Side chain changes in a minibinder against a PABC domain

The binder covered a mostly helical surface of a PABC domain-containing protein from Pentapetalae, where small and hydrophobic residues lay among charged ones. It was an 83-residue minibinder that met the target with its third and fourth helices.

Target sequence: MLGENLYPLVEQLDPDAAAKVTGMLLEMDQTEVLHLLESPEALKAKVAEAMEVLRTVARQQAGGAADHLASLSLKGNLVS

Starting binder sequence: MDRELLREFKELIREEFLASEEFPRRDVEEILEILEEAGGESLEAFFSRLEERFRRRRSRRFLREMFKPLSKIFREAKRRASS

Computed backbone of the complex, before any changes:
Amino acid sequence: MLGENLYPLVEQLDPDAAAKVTGMLLEMDQTEVLHLLESPEALKAKVAEAMEVLRTVARQQAGGAADHLASLSLKGNLVS
Amino acid sequence: MDRELLREFKELIREEFLASEEFPRRDVEEILEILEEAGGESLEAFFSRLEERFRRRRSRRFLREMFKPLSKIFREAKRRASS
Repeated sequence: MLGENLYPLVEQLDPDAAAKVTGMLLEMDQTEVLHLLESPEALKAKVAEAMEVLRTVARQQAGGAADHLASLSLKGNLVS
Repeated sequence: MDRELLREFKELIREEFLASEEFPRRDVEEILEILEEAGGESLEAFFSRLEERFRRRRSRRFLREMFKPLSKIFREAKRRASS
């Protein structure tokens, strides 16, 4: 069921970044990922946060997993 | 990804993708090859590499049917690696 799979849910919110954002979100704690699978509002907010992380990384170059990426995963920004 | 998580992830990819028969064996082998190239990089980096490699040769539907099981498999790999 869709509640069991993060990728199609993220794809509906942002088709172009679905793979990258899903990868970012899946690295979070499993309890948090389960919450996202069950709450469309929480997922929408978290995807927006992830996209903001990616923009910040693009300018300069993220912990939960997303926040961690903002601070440590600036690799995307550094390599782009 | 740490070493134990990566090992579980590779193992499950082989087991689940080949058992499902949804993908040509060649595509599964390429997924595993790209994972080897990514090594200890993040899942985000691995997914980005996959999308870049497959986007030119496969439909969006194919990509969805590839990332759906990979997402499920990664969650299971995390459960196994943390227990």

All structures were computed, and each effect came from comparing predicted interfaces, with nothing measured. Every design was made from the best one so far, called the parent. Mutations always refer to the binder.

The first design carried K68R, in helix 4, and was predicted to bind less strongly than the parent. Lysine had packed against target N5 and P8, with a backbone hydrogen bond to N5. Arginine kept only the P8 contact, suggesting that equal charge did not make its broader tip an equal fit.

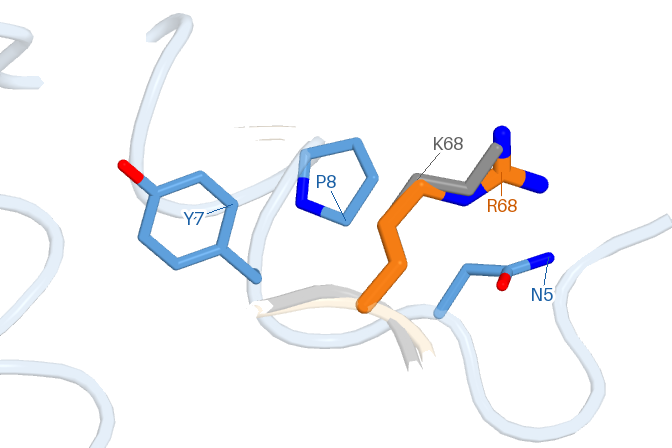
K68R near target N5, Y7 and P8, with the old side chain gray, the new one orange and target residues blue. Each close-up shows one of several predicted models, with close polar atoms joined by dashes; the description keeps to bonds found in a majority of the models.

For S71M, computed binding strength was far lower than the parent's. Serine had only grazed the target, whereas methionine pressed against target N5, L6, T22 and L26, and binder K68 lost its bond to N5. The longer side chain probably crowded a tight space.

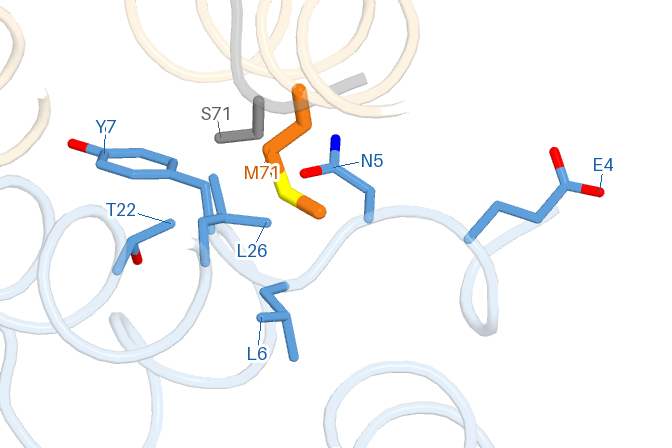
S71M among target N5, L6, T22 and L26.

With L43A, K72R and F74Y together, predicted affinity was retained. Alanine gave up packing on target L26 and E27 but kept the backbone bond to E27. Arginine hydrogen-bonded to target N5, and the tyrosine hydroxyl to E27. Gains and losses may have cancelled, and the parent stayed.

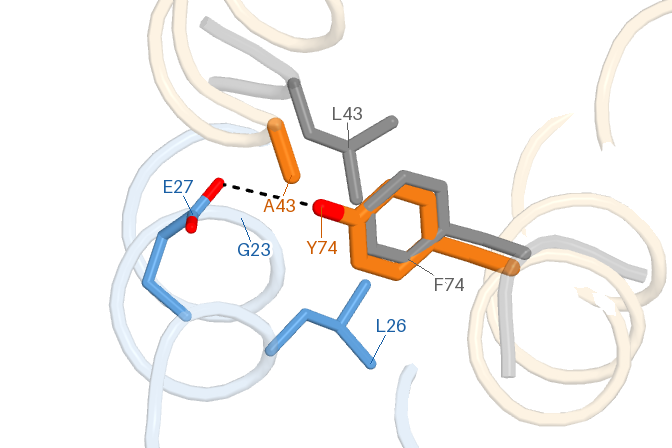
L43A and F74Y beside target G23, L26 and E27.

The variant combining L43A, K68R and F74Y was modelled to bind less strongly than the parent. Tyrosine again bonded to target E27, while position 68 again lost its bond to target N5. K68R was the likely burden, having also fared worse alone.

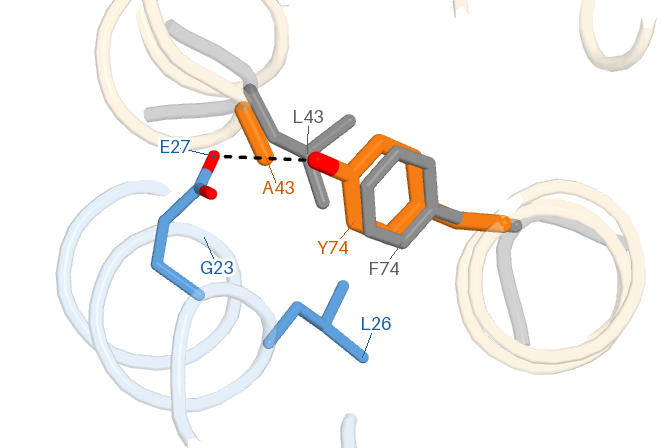
L43A and F74Y with target G23, L26 and E27.

Expected binding strength for E44Y, F67I and F74K together fell far below the parent's. Tyrosine lost the glutamate's contact with target G23, isoleucine no longer reached target A19, and lysine put a charge beside hydrophobic target L26. Removing both phenylalanines plausibly weakened the core of the interface, though no mutation was isolated.

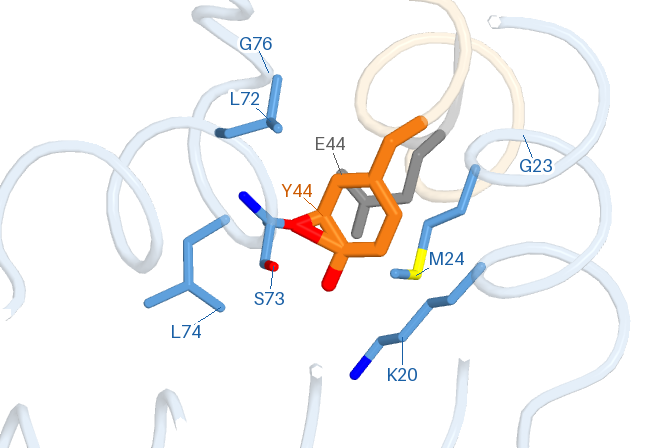
E44Y near target K20, G23 and M24.

With S48K, predicted affinity was diminished. Serine had scarcely reached target K20. Lysine packed against it, bringing positive charges together, so repulsion probably outweighed the added contact.

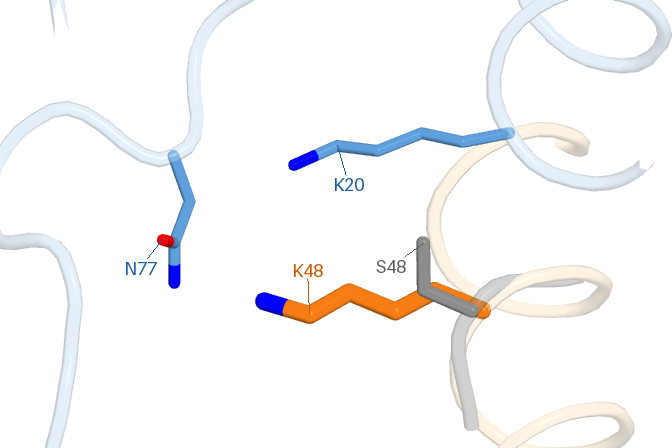
S48K beside target K20.

The variant with L43P, E44D and K68R was predicted to bind far less strongly than the parent. Proline, lacking an amide hydrogen, lost the backbone bond to target E27. Aspartate formed a salt bridge with target K20 but lay close to the negative E27, and arginine touched only target N5. Each could have contributed.

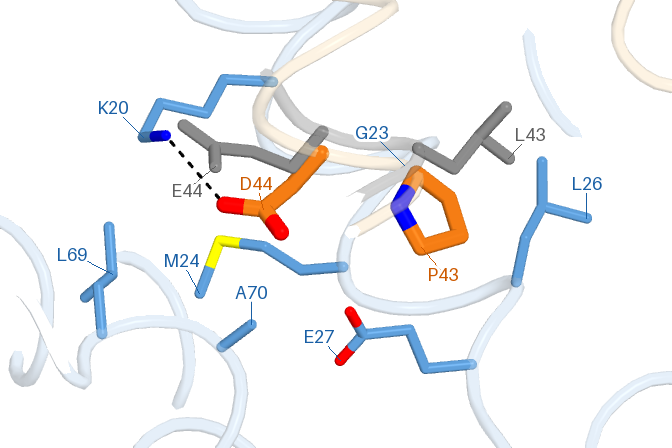
L43P and E44D near target K20, G23, M24 and E27.

Computed binding strength for L43A, F67R and K68L together was far below the parent's. No reliable bound arrangement emerged, so there were no new contacts to read. Binder F67 had rested on target Y7 and A19, where a charge would presumably fit poorly, but the cause remained uncertain.

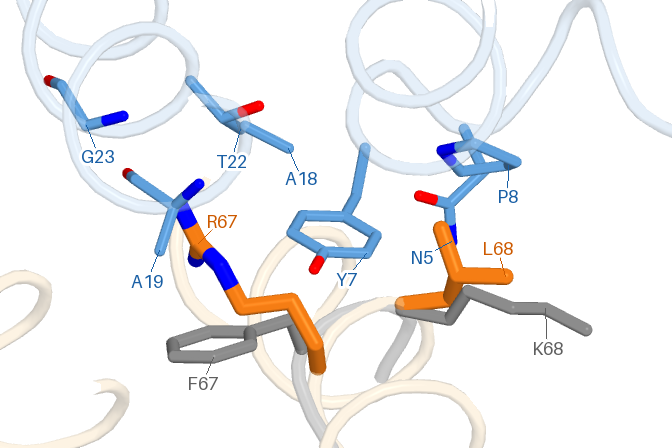
F67R and K68L laid onto the parent's pose, near target N5, Y7, P8 and A19.

With E44G, S71A and K72R together, predicted affinity improved. Glycine largely withdrew from target K20, G23 and M24, while alanine packed on target L26. Arginine reached target M1 and formed a salt bridge with E4, where lysine had only brushed N5. Binder R60 also paired with target E11. Binder K68 shifted toward target E4 and lost its N5 bond, so that bond appeared dispensable. Credit could not be divided, and all three mutations passed into the new parent.

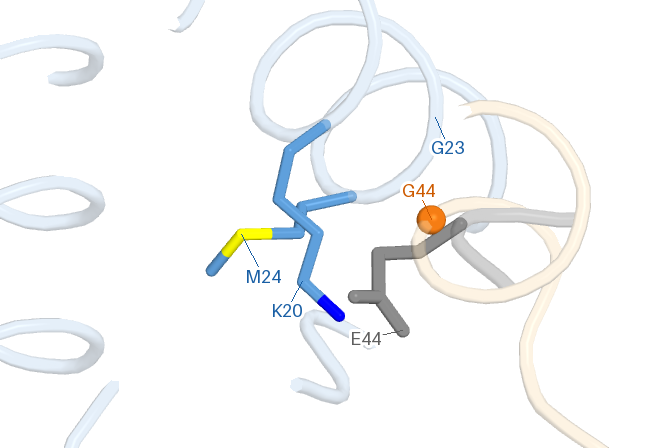
E44G opposite target K20, G23 and M24.

F74Y alone was modelled to bind about as strongly as this parent. The ring still packed on target L26 and E27, and its hydroxyl bonded to E27, but binder L43 lost its hold on that same glutamate. This looked like an even exchange, and phenylalanine stayed.

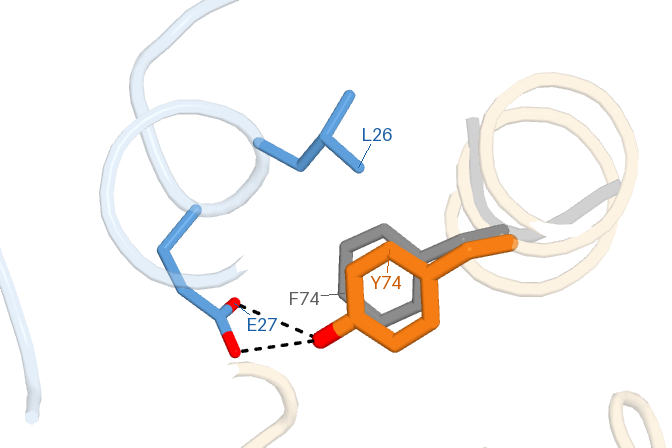
F74Y against target L26 and E27.

Expected binding strength for F47Y, F74L and R75K together was far lower than the parent's. Tyrosine added contact with target T22 but brought a hydroxyl to a largely nonpolar patch. Leucine lost contact with target E27, and lysine gave up arginine's bonds to the backbone of target L26 and M28. Their separate costs were unknown.

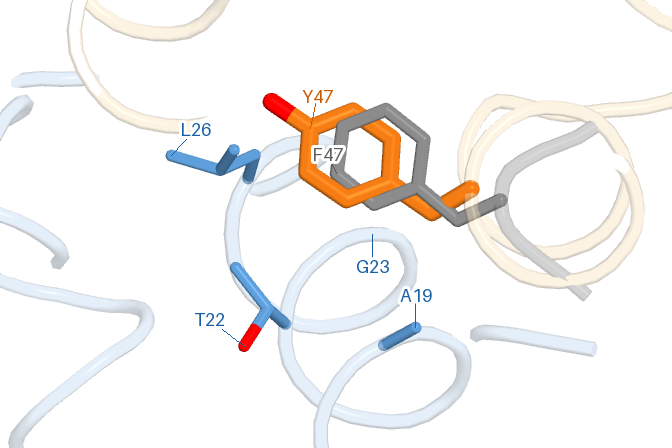
F47Y over target A19, T22, G23 and L26.

With G44A, F74I and K78R, predicted affinity was diminished. Alanine gained contact with target M24 and a backbone bond to E27, and arginine bonded to the backbone of target L26. However, isoleucine lost the ring's contact with E27, and binder R75 lost its bonds to the target backbone. Those losses may have dominated.

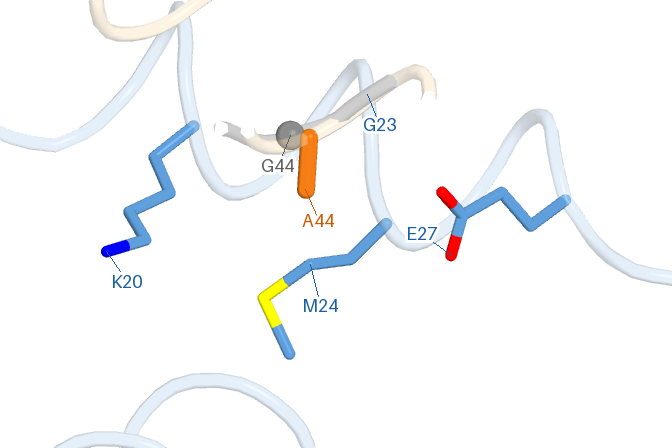
G44A near target K20, G23, M24 and E27.

The R75M variant was predicted to bind more strongly than the parent. Arginine had packed on target L2 and L26 and bonded to the backbone of L26 and M28. Methionine kept the L26 contact, reached target V33 and L34, and made a backbone bond to Q30, while binder K78 took over bonding to L26. A flexible nonpolar chain apparently suited this hydrophobic cluster better than a charged one. This design became the parent.

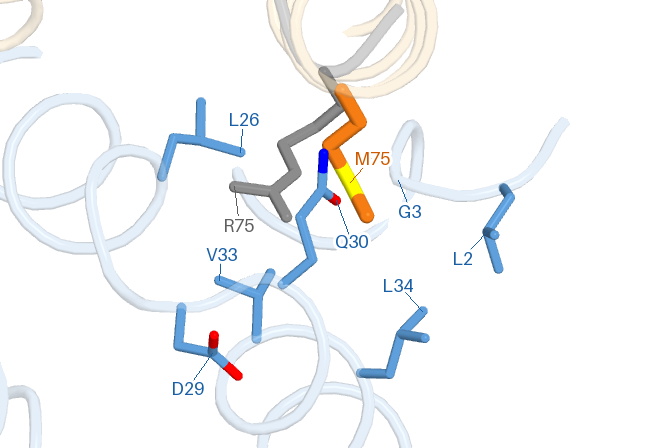
R75M among target L2, L26, Q30, V33 and L34.

Computed binding strength for L43A alone was level with the parent's. Alanine lost contact with target L26 but still packed on G23 and E27 and kept the backbone bond to E27. Leucine's extra bulk seemed to add little, though it was kept.

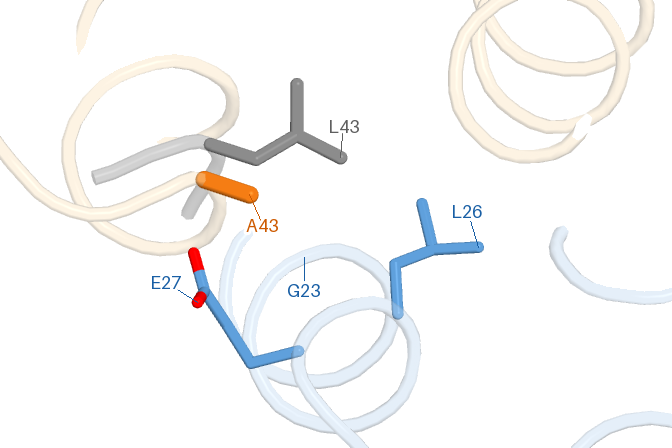
L43A next to target G23, L26 and E27.

With S48E, predicted affinity was retained. Glutamate formed a salt bridge with target K20, which serine had hardly touched. Lysine here had been costly, yet the opposite charge brought no clear gain, perhaps because water competes for a pair at the rim. Serine stayed.

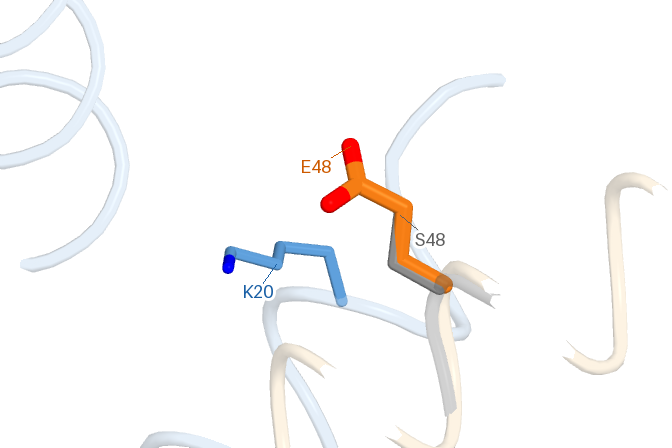
S48E beside target K20.

The K68L variant was modelled to bind far less strongly than the parent. Lysine had lain against target E4 and P8, whereas leucine touched N5 and P8. Binder R72 also lost packing on E4, and binder M75 lost target Q30 and L34. Since arginine had fared poorly too, this position probably needed lysine's slender shape as well as its charge.

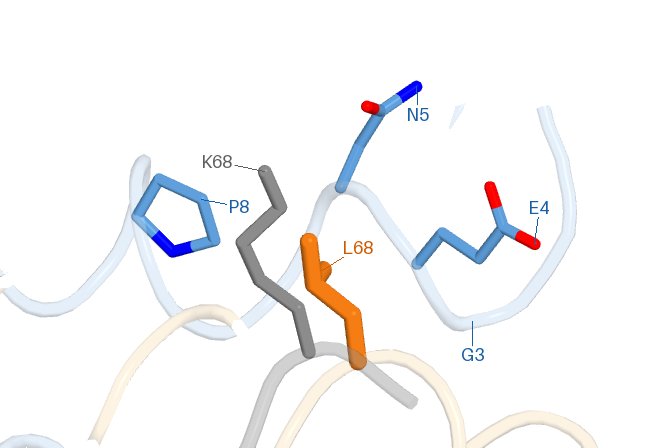
K68L near target E4, N5 and P8.

Expected binding strength for L43F was far lower than the parent's. Phenylalanine touched the same target residues as leucine, G23, L26 and E27, although binder F74 lost its packing on E27. The contacts hardly explained so large a drop. With alanine tolerated, the ring may simply have been too bulky.

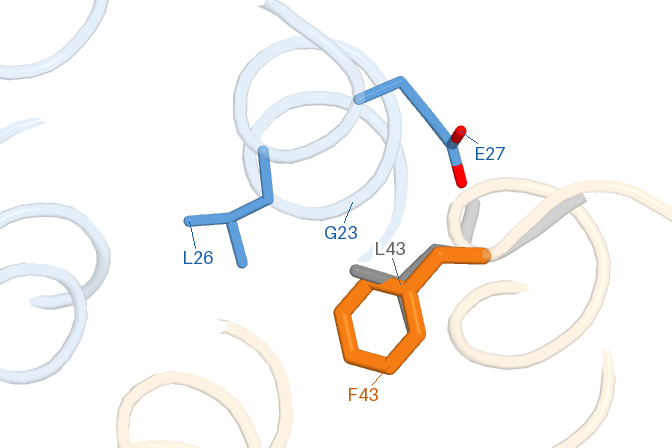
L43F against target G23, L26 and E27.

The best design overall carried E44G, S71A, K72R and R75M, and was predicted to bind better than the start, with a confidently modelled interface.

Final binder sequence: MDRELLREFKELIREEFLASEEFPRRDVEEILEILEEAGGESLGAFFSRLEERFRRRRSRRFLREMFKPLARIFMEAKRRASS

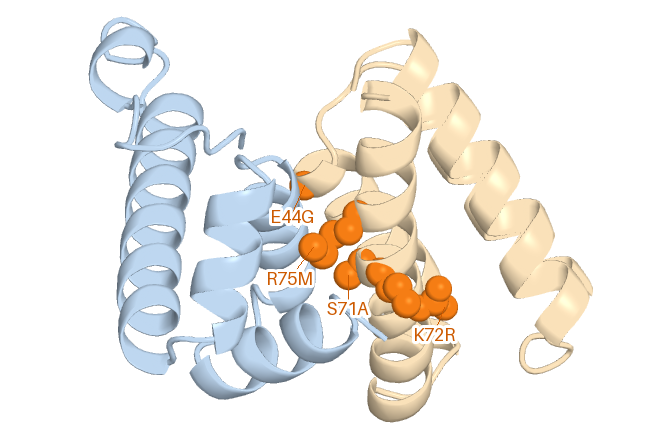
The final complex, target pale blue and binder pale orange, with side chains that differ from the start as orange spheres.

Taken together, the predictions favored a nonpolar core on target Y7, A19, T22, G23 and L26, supplied by binder F47, F67, A71 and F74, with binder M75 extending it to target V33 and L34. Position 74 accepted either phenylalanine or tyrosine. Designs that removed the ring at 67 or 74, or altered F47, all fared worse, though always with other mutations present. Small side chains suited binder position 71, leucine or alanine suited 43, and glycine at 44 came as part of a favorable combination.

Around that core, the favored design set binder R60 and R64 against target E11, K68 and R72 by target E4, and K78 on the backbone of target L26 and M28. The predictions argued against bulk at binder positions 43 and 71, arginine or leucine at 68, and a positive charge at 48 facing target K20.